The target is an SMI1/KNR4 family protein from Listeria.

Target sequence: MSSYIWKQILHEVEKSLDDTQSCINPPASNSQIYLLEQTLNCSLPGTFKEYLLTFNGQRLVNTYPYTPFLGVHYFLSSKDIIEIWTTMNTLFNREEPLEWIEENKIKSVIWSDKWIPFTDFESQQRLILDLNPGKNGISGQIFLYHSGMDYQEIVADSFEEFSLNILKRLQEKDYATTDHIIRFNDDYI

Starting minibinder sequence: MTLEERYLAAYKHIVYYNRDYHRRNPGDYEVPRRNLFFVDRIKRLLKAGDYDTVEELLEEAERR

Every structure and outcome here reflects how a predictive model sees the interface, and none comes from a laboratory measurement.

What happens with the binder mutation Tyr16Glu? The tyrosine, on the first helix, lies against the target's Phe92 and Ile110 and hydrogen-bonds to its Glu96. The mutant comes out ahead of the starting design in the prediction and becomes the baseline, the design on which further mutations are made and judged. Glu16 has no lasting contact with the target, and the binder's Arg19 now leans on the target's Gly148 instead of Leu98. The contacts do not readily explain the gain.

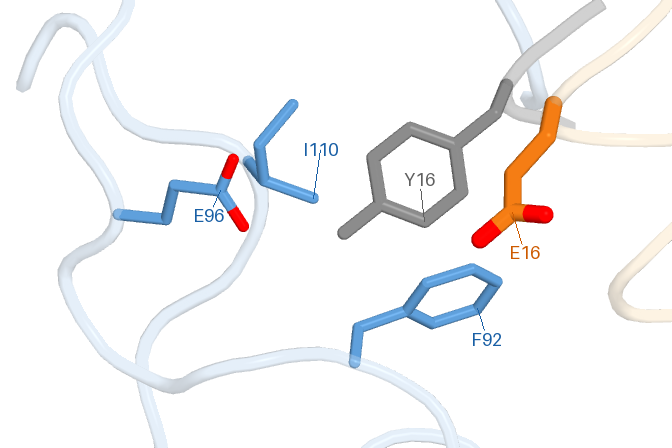
Tyr16Glu, with the old side chain in gray, the new one in orange, and the target's Phe92, Glu96 and Ile110 in blue. Dashes in these pictures mark polar contacts in a single prediction; the description keeps to bonds found in a majority of the models.

How does Val15Leu + Arg19Lys + Arg33His fare? Val15 touches the target's Phe92, and Arg33, on the second helix, hydrogen-bonds to its Gln124. Arg19 meets the target's Ile110, hydrogen-bonds to the backbone at Gly148 and Met149, and forms a salt bridge with Asp150. By the model, this mutant is far less likely to bind, so the baseline stands. The binder cannot be placed reliably, leaving no new contacts to read. Lysine keeps the charge but lacks arginine's broad hydrogen-bonding group, which may matter, though any of the three mutations could be responsible.

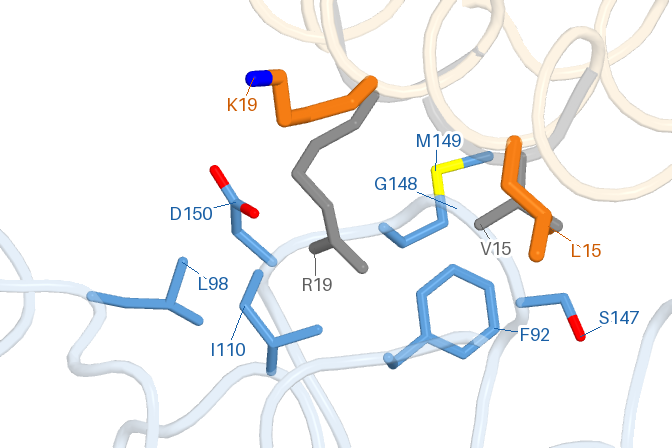
Arg19Lys and Val15Leu, overlaid on the earlier design's pose, near the target's Phe92, Ile110, Gly148, Met149 and Asp150.

What about Tyr29Phe + Leu36Met + Lys47His, all on the second helix? Tyr29 rests on the target's Met149, Leu36 on its Gln124 and Ser147, and Lys47 pairs with its Glu83. The combination is predicted to boost binding, and all three mutations join the baseline. Phe29 stays on Met149, Met36 adds the target's Ser123 to the contacts leucine made, and His47 has no consistent partner. Flexible methionine may follow this surface more closely, and a ring without a hydroxyl may suit the nonpolar Met149, but the credit cannot be divided.

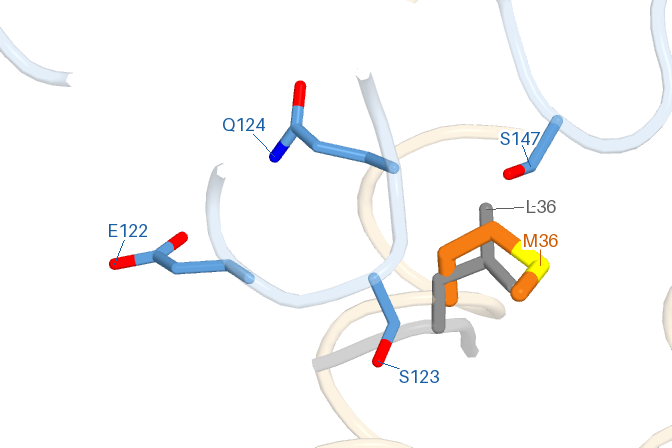
Leu36Met beside the target's Glu122, Ser123, Gln124 and Ser147.

Where does Val15Leu + Asn18His + Arg23Lys land? These first-helix residues touch the target's Phe92, Gly148 and Trp100, respectively. The mutant scores far below the baseline and is dropped. Leu15 keeps Phe92 and reaches the target's Ser147, but His18 only grazes Gly148, and Lys23 only brushes Trp100 and Asp150. The binder's Tyr11, Pro32 and Arg33 also lose contacts. Extra bulk at positions 15 and 18 may disturb how the helices sit, although no single mutation is isolated.

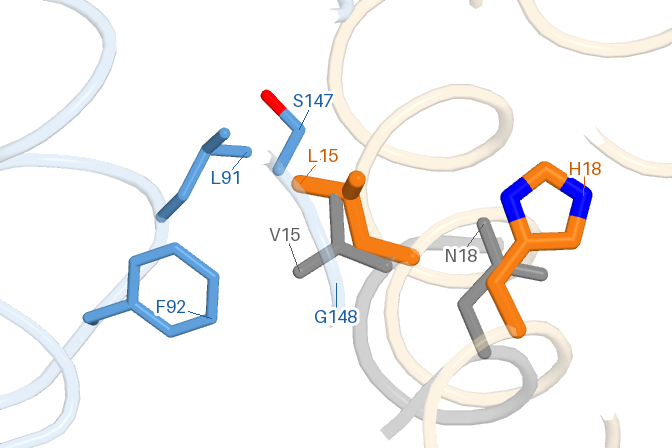
Val15Leu and Asn18His with the target's Leu91, Phe92, Ser147 and Gly148.

What does Arg33Leu do, where the arginine lies against the target's Gln124? It is expected to hurt binding, and Arg33 stays. Leucine touches the same glutamine, so the contacts show no clear cause. A long polar side chain may simply be a better neighbor for an amide than a branched hydrocarbon is.

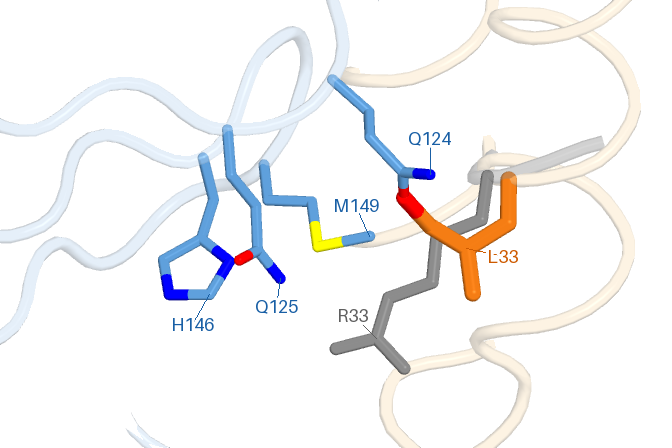
Arg33Leu near the target's Gln124, Gln125, His146 and Met149.

How does Lys12Arg compare, exchanging one positive residue for another against the target's Leu91 and Phe92? It comes out about level in the prediction, and the baseline keeps lysine. Arg12 holds on to Leu91 and hydrogen-bonds to its backbone but leaves Phe92. Elsewhere, the binder gains hydrogen bonds to the target's Tyr66 and Glu83 and loses touch with its Met88. These gains and losses may cancel.

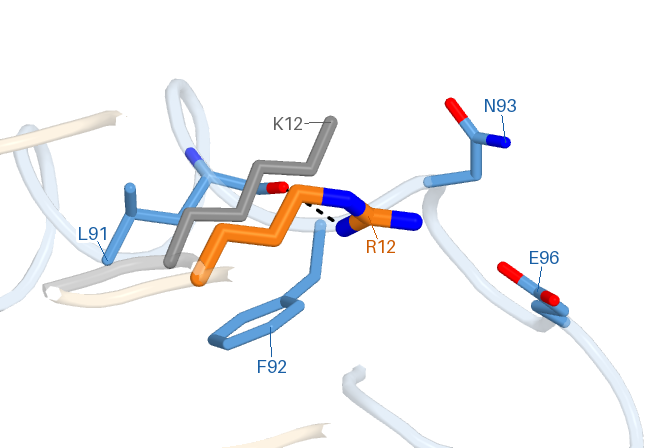
Lys12Arg alongside the target's Leu91, Phe92, Asn93 and Glu96.

And Phe37Tyr, which adds a hydroxyl to a second-helix ring resting on the target's Glu122? By the model, the mutant is about as likely to bind as the baseline, and it is not adopted. Tyr37 rests on Glu122 too, and its hydroxyl finds no hydrogen bond to the target. The ring that both residues share probably supplies the contact.

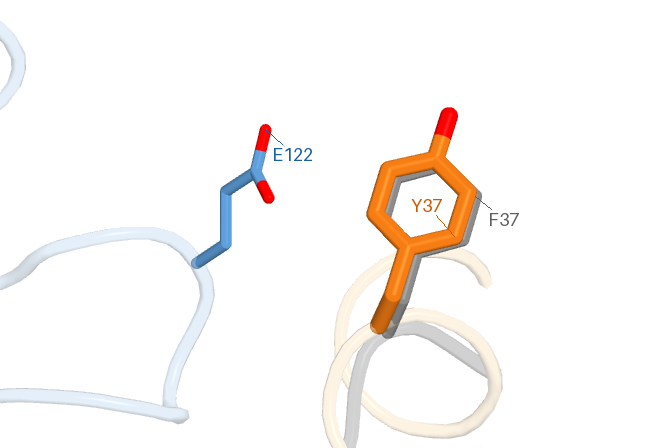
Phe37Tyr next to the target's Glu122.

What follows from Lys12Val + Arg19Asn + Met36Tyr? Lys12 lies on the target's Leu91 and Phe92, Arg19 engages its Ile110, Gly148 and Asp150, and Met36 covers its Ser123, Gln124 and Ser147. The mutant comes out far behind in the prediction and is set aside. No dependable arrangement of the complex emerges, so any explanation is tentative. Asparagine cannot form the salt bridge to Asp150, valine has less reach than lysine, and tyrosine may crowd the space that methionine fills.

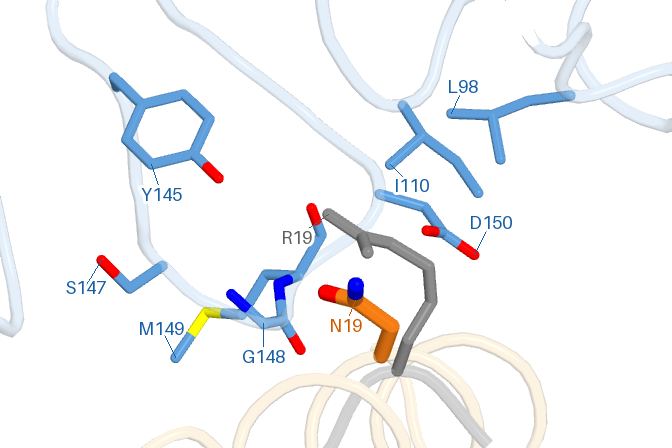
Arg19Asn, superimposed on the earlier design's pose, with the target's Ile110, Gly148, Met149 and Asp150.

What is the effect of Pro32Leu, at a second-helix proline that touches the target's Met149? It is expected to help binding, and it enters the baseline. Leu32 keeps the contact with Met149. The binder's Arg19 regains its hydrogen bond to that residue's backbone and settles against the target's Gly148, which the binder's Asn18 leaves, while His47 hydrogen-bonds to the target's Glu83. Proline lacks the backbone hydrogen that a helix uses for bonding, so leucine may steady the helix while offering methionine a larger nonpolar surface.

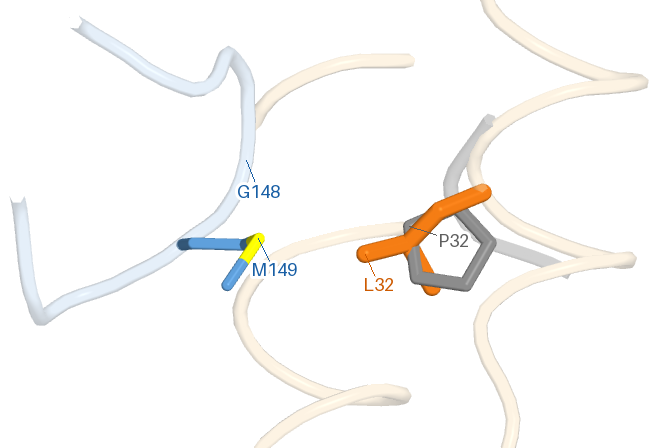
Pro32Leu beside the target's Gly148 and Met149.

How does the interface respond to Arg23Phe? The arginine lies against the target's Trp100 and forms a salt bridge with its Asp150. The mutation is predicted to diminish binding and is not kept. Phe23 makes no sustained contact, although the binder's Arg41 and Arg44 pick up the target's Tyr64 and Tyr66. Arginine probably suits this spot because it can serve an aromatic ring and an acid at once.

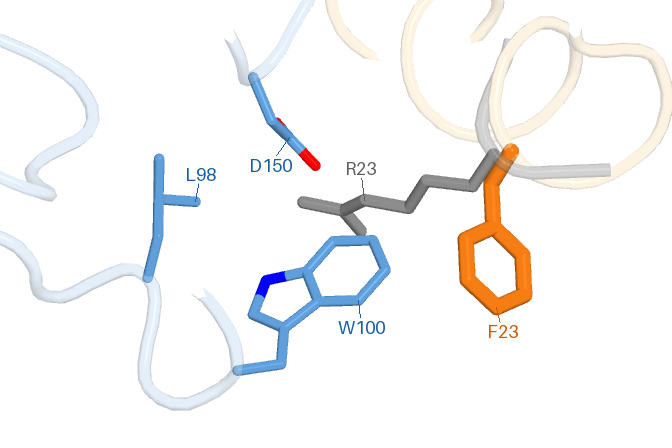
Arg23Phe with the target's Leu98, Trp100 and Asp150.

What if Lys12Tyr puts a ring where lysine runs along the target's Leu91 and Phe92? The mutant scores far below the baseline, so lysine remains. Tyr12 merely skims the target's Glu96, and the whole binder moves, separating its Tyr11 from the target's Met88 and its Lys43 from the target's Asp120. Since arginine is tolerated here, the site seems to prefer a long, flexible, positive side chain to a rigid ring.

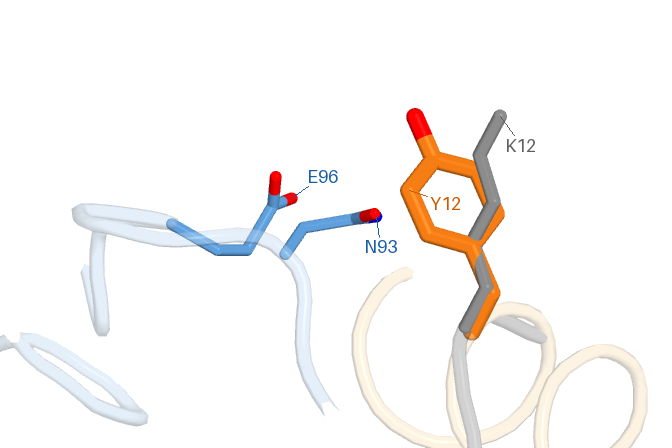
Lys12Tyr, with the old binder overlaid on the new pose, near the target's Asn93 and Glu96.

What does Arg19Ser do on its own? In the baseline, Arg19 touches the target's Ile110 and Gly148, hydrogen-bonds to the backbone of Gly148 and Met149, and pairs with Asp150. By the model, the mutant is much less likely to bind, and it is discarded. The binder changes position, and Ser19 retains only the backbone-to-backbone bond with Gly148, which needs no particular side chain. That points to the arginine side chain as an anchor on this target loop.

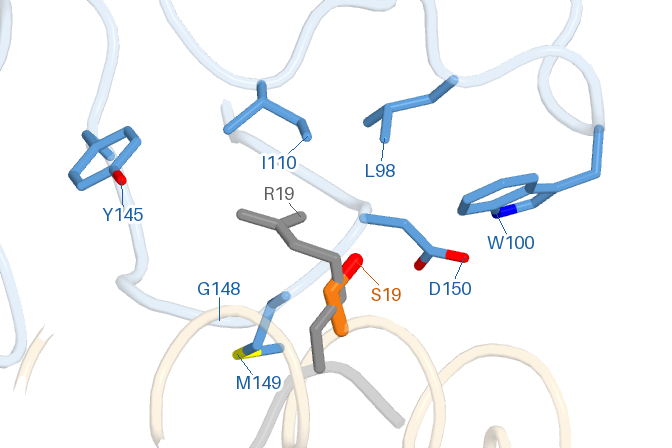
Arg19Ser among the target's Ile110, Gly148, Met149 and Asp150.

And Arg19Tyr, which offers an aromatic side chain to the same target residues, Ile110 and Gly148 through Asp150? It comes out far behind in the prediction, and Arg19 stays. Tyr19 spreads across all of these, adds the target's Leu98 and Trp100, and keeps the hydrogen bond to Met149. Yet the backbone bond to Gly148 disappears, and Asp150 loses its salt bridges to binder positions 19 and 23 alike. Broad contact apparently cannot replace those specific polar interactions.

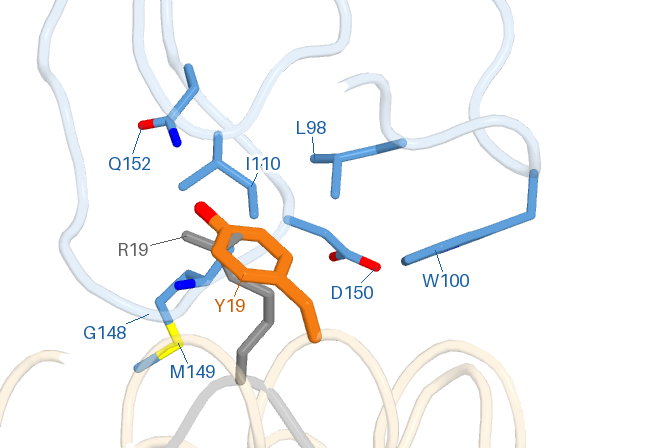
Arg19Tyr with the target's Leu98, Trp100, Ile110, Gly148, Met149 and Asp150.

What comes of Asp40Thr? This second-helix aspartate touches the target's Glu122 and hydrogen-bonds to its Ser123, while sitting near the like charge of its Asp120. The mutation is predicted to diminish binding sharply and is left out. Thr40 hardly reaches the target's Glu122 and Gln124, and the bond to Ser123 is gone. The binder shifts, its Tyr11 trading the target's Arg126 for Ser147 and its Arg19 losing the bond to Met149. The link to Ser123 may set the binder's position, outweighing any repulsion from Asp120.

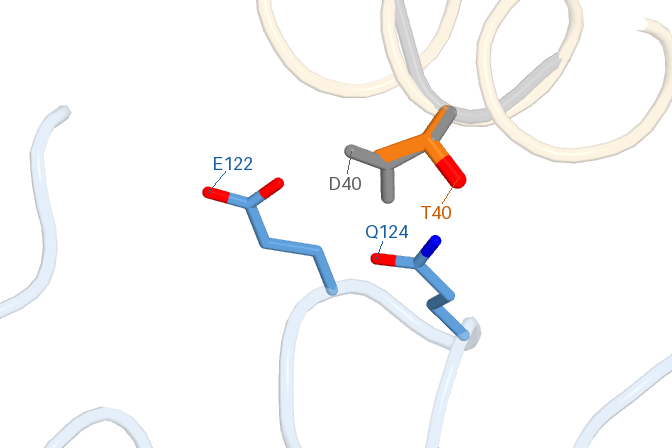
Asp40Thr, with the old binder superimposed on the new pose, beside the target's Glu122 and Gln124.

How does Arg19Tyr + Arg23Lys + His47Tyr turn out? Arg19 holds the target's Ile110 and its loop from Gly148 to Asp150, Arg23 meets its Trp100 and Asp150, and His47 hydrogen-bonds to its Glu83. The mutant scores below the baseline, which is retained. Tyr19 again makes broad contact, Lys23 touches only Trp100, and Tyr47 lies on the target's Tyr64 and hydrogen-bonds to its Tyr66. Asp150 again has no salt bridge, and the binder's His22 and Phe29 leave Met149, both plausible costs. The drop is smaller than with Arg19Tyr alone, so one or both added mutations may partly compensate.

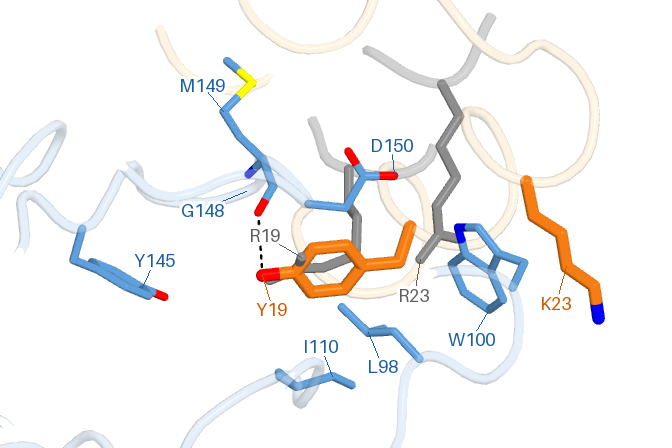
Arg19Tyr and Arg23Lys near the target's Leu98, Trp100, Ile110, Met149 and Asp150.

The best design overall carries Tyr16Glu + Tyr29Phe + Pro32Leu + Leu36Met + Lys47His. It comes out far ahead of the starting design in the prediction, with a confidently modelled interface.

Final sequence: MTLEERYLAAYKHIVEYNRDYHRRNPGDFEVLRRNMFFVDRIKRLLHAGDYDTVEELLEEAERR

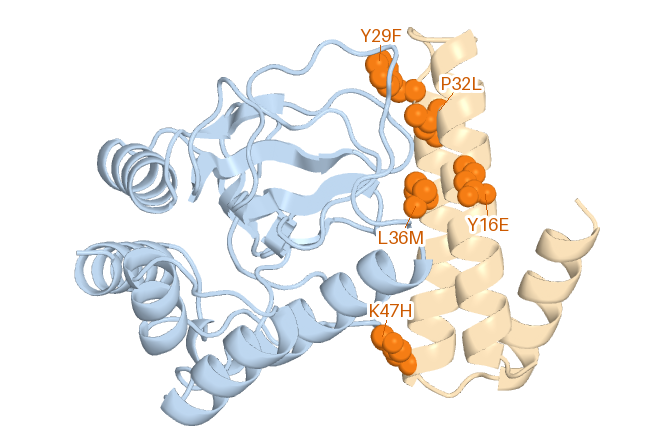
The final complex, with the target in pale blue, the binder in pale orange, and the side chains that differ from the start as orange spheres.

So what does this target want from a binder? The predictions favor arginine at binder positions 19 and 23, where both pair with the target's Asp150 while resting on its Ile110 and Trp100, respectively. They also favor aspartate at position 40, bonded to the target's Ser123. Around the target's Met149, they prefer leucine to proline at binder position 32, alongside His22 and Phe29. Phe29, Met36 and His47 are supported only as a group. The target's nonpolar Leu91 and Phe92 are covered by the binder's Leu8, Tyr11 and Val15, none of them varied alone, and by a long, flexible lysine at position 12, where arginine does about as well. Position 37 accepts phenylalanine or tyrosine, and position 16 fares better as glutamate than as tyrosine despite losing its contacts.

The predictions argue against serine or tyrosine at binder position 19, tyrosine at 12, phenylalanine at 23, leucine at 33 and threonine at 40. Leucine at 15 is suspect, though it appears only in combinations. Above all, they favor preserving the salt bridges to the target's Asp150 and the hydrogen bond to its Ser123, even when a replacement would touch more of the surface.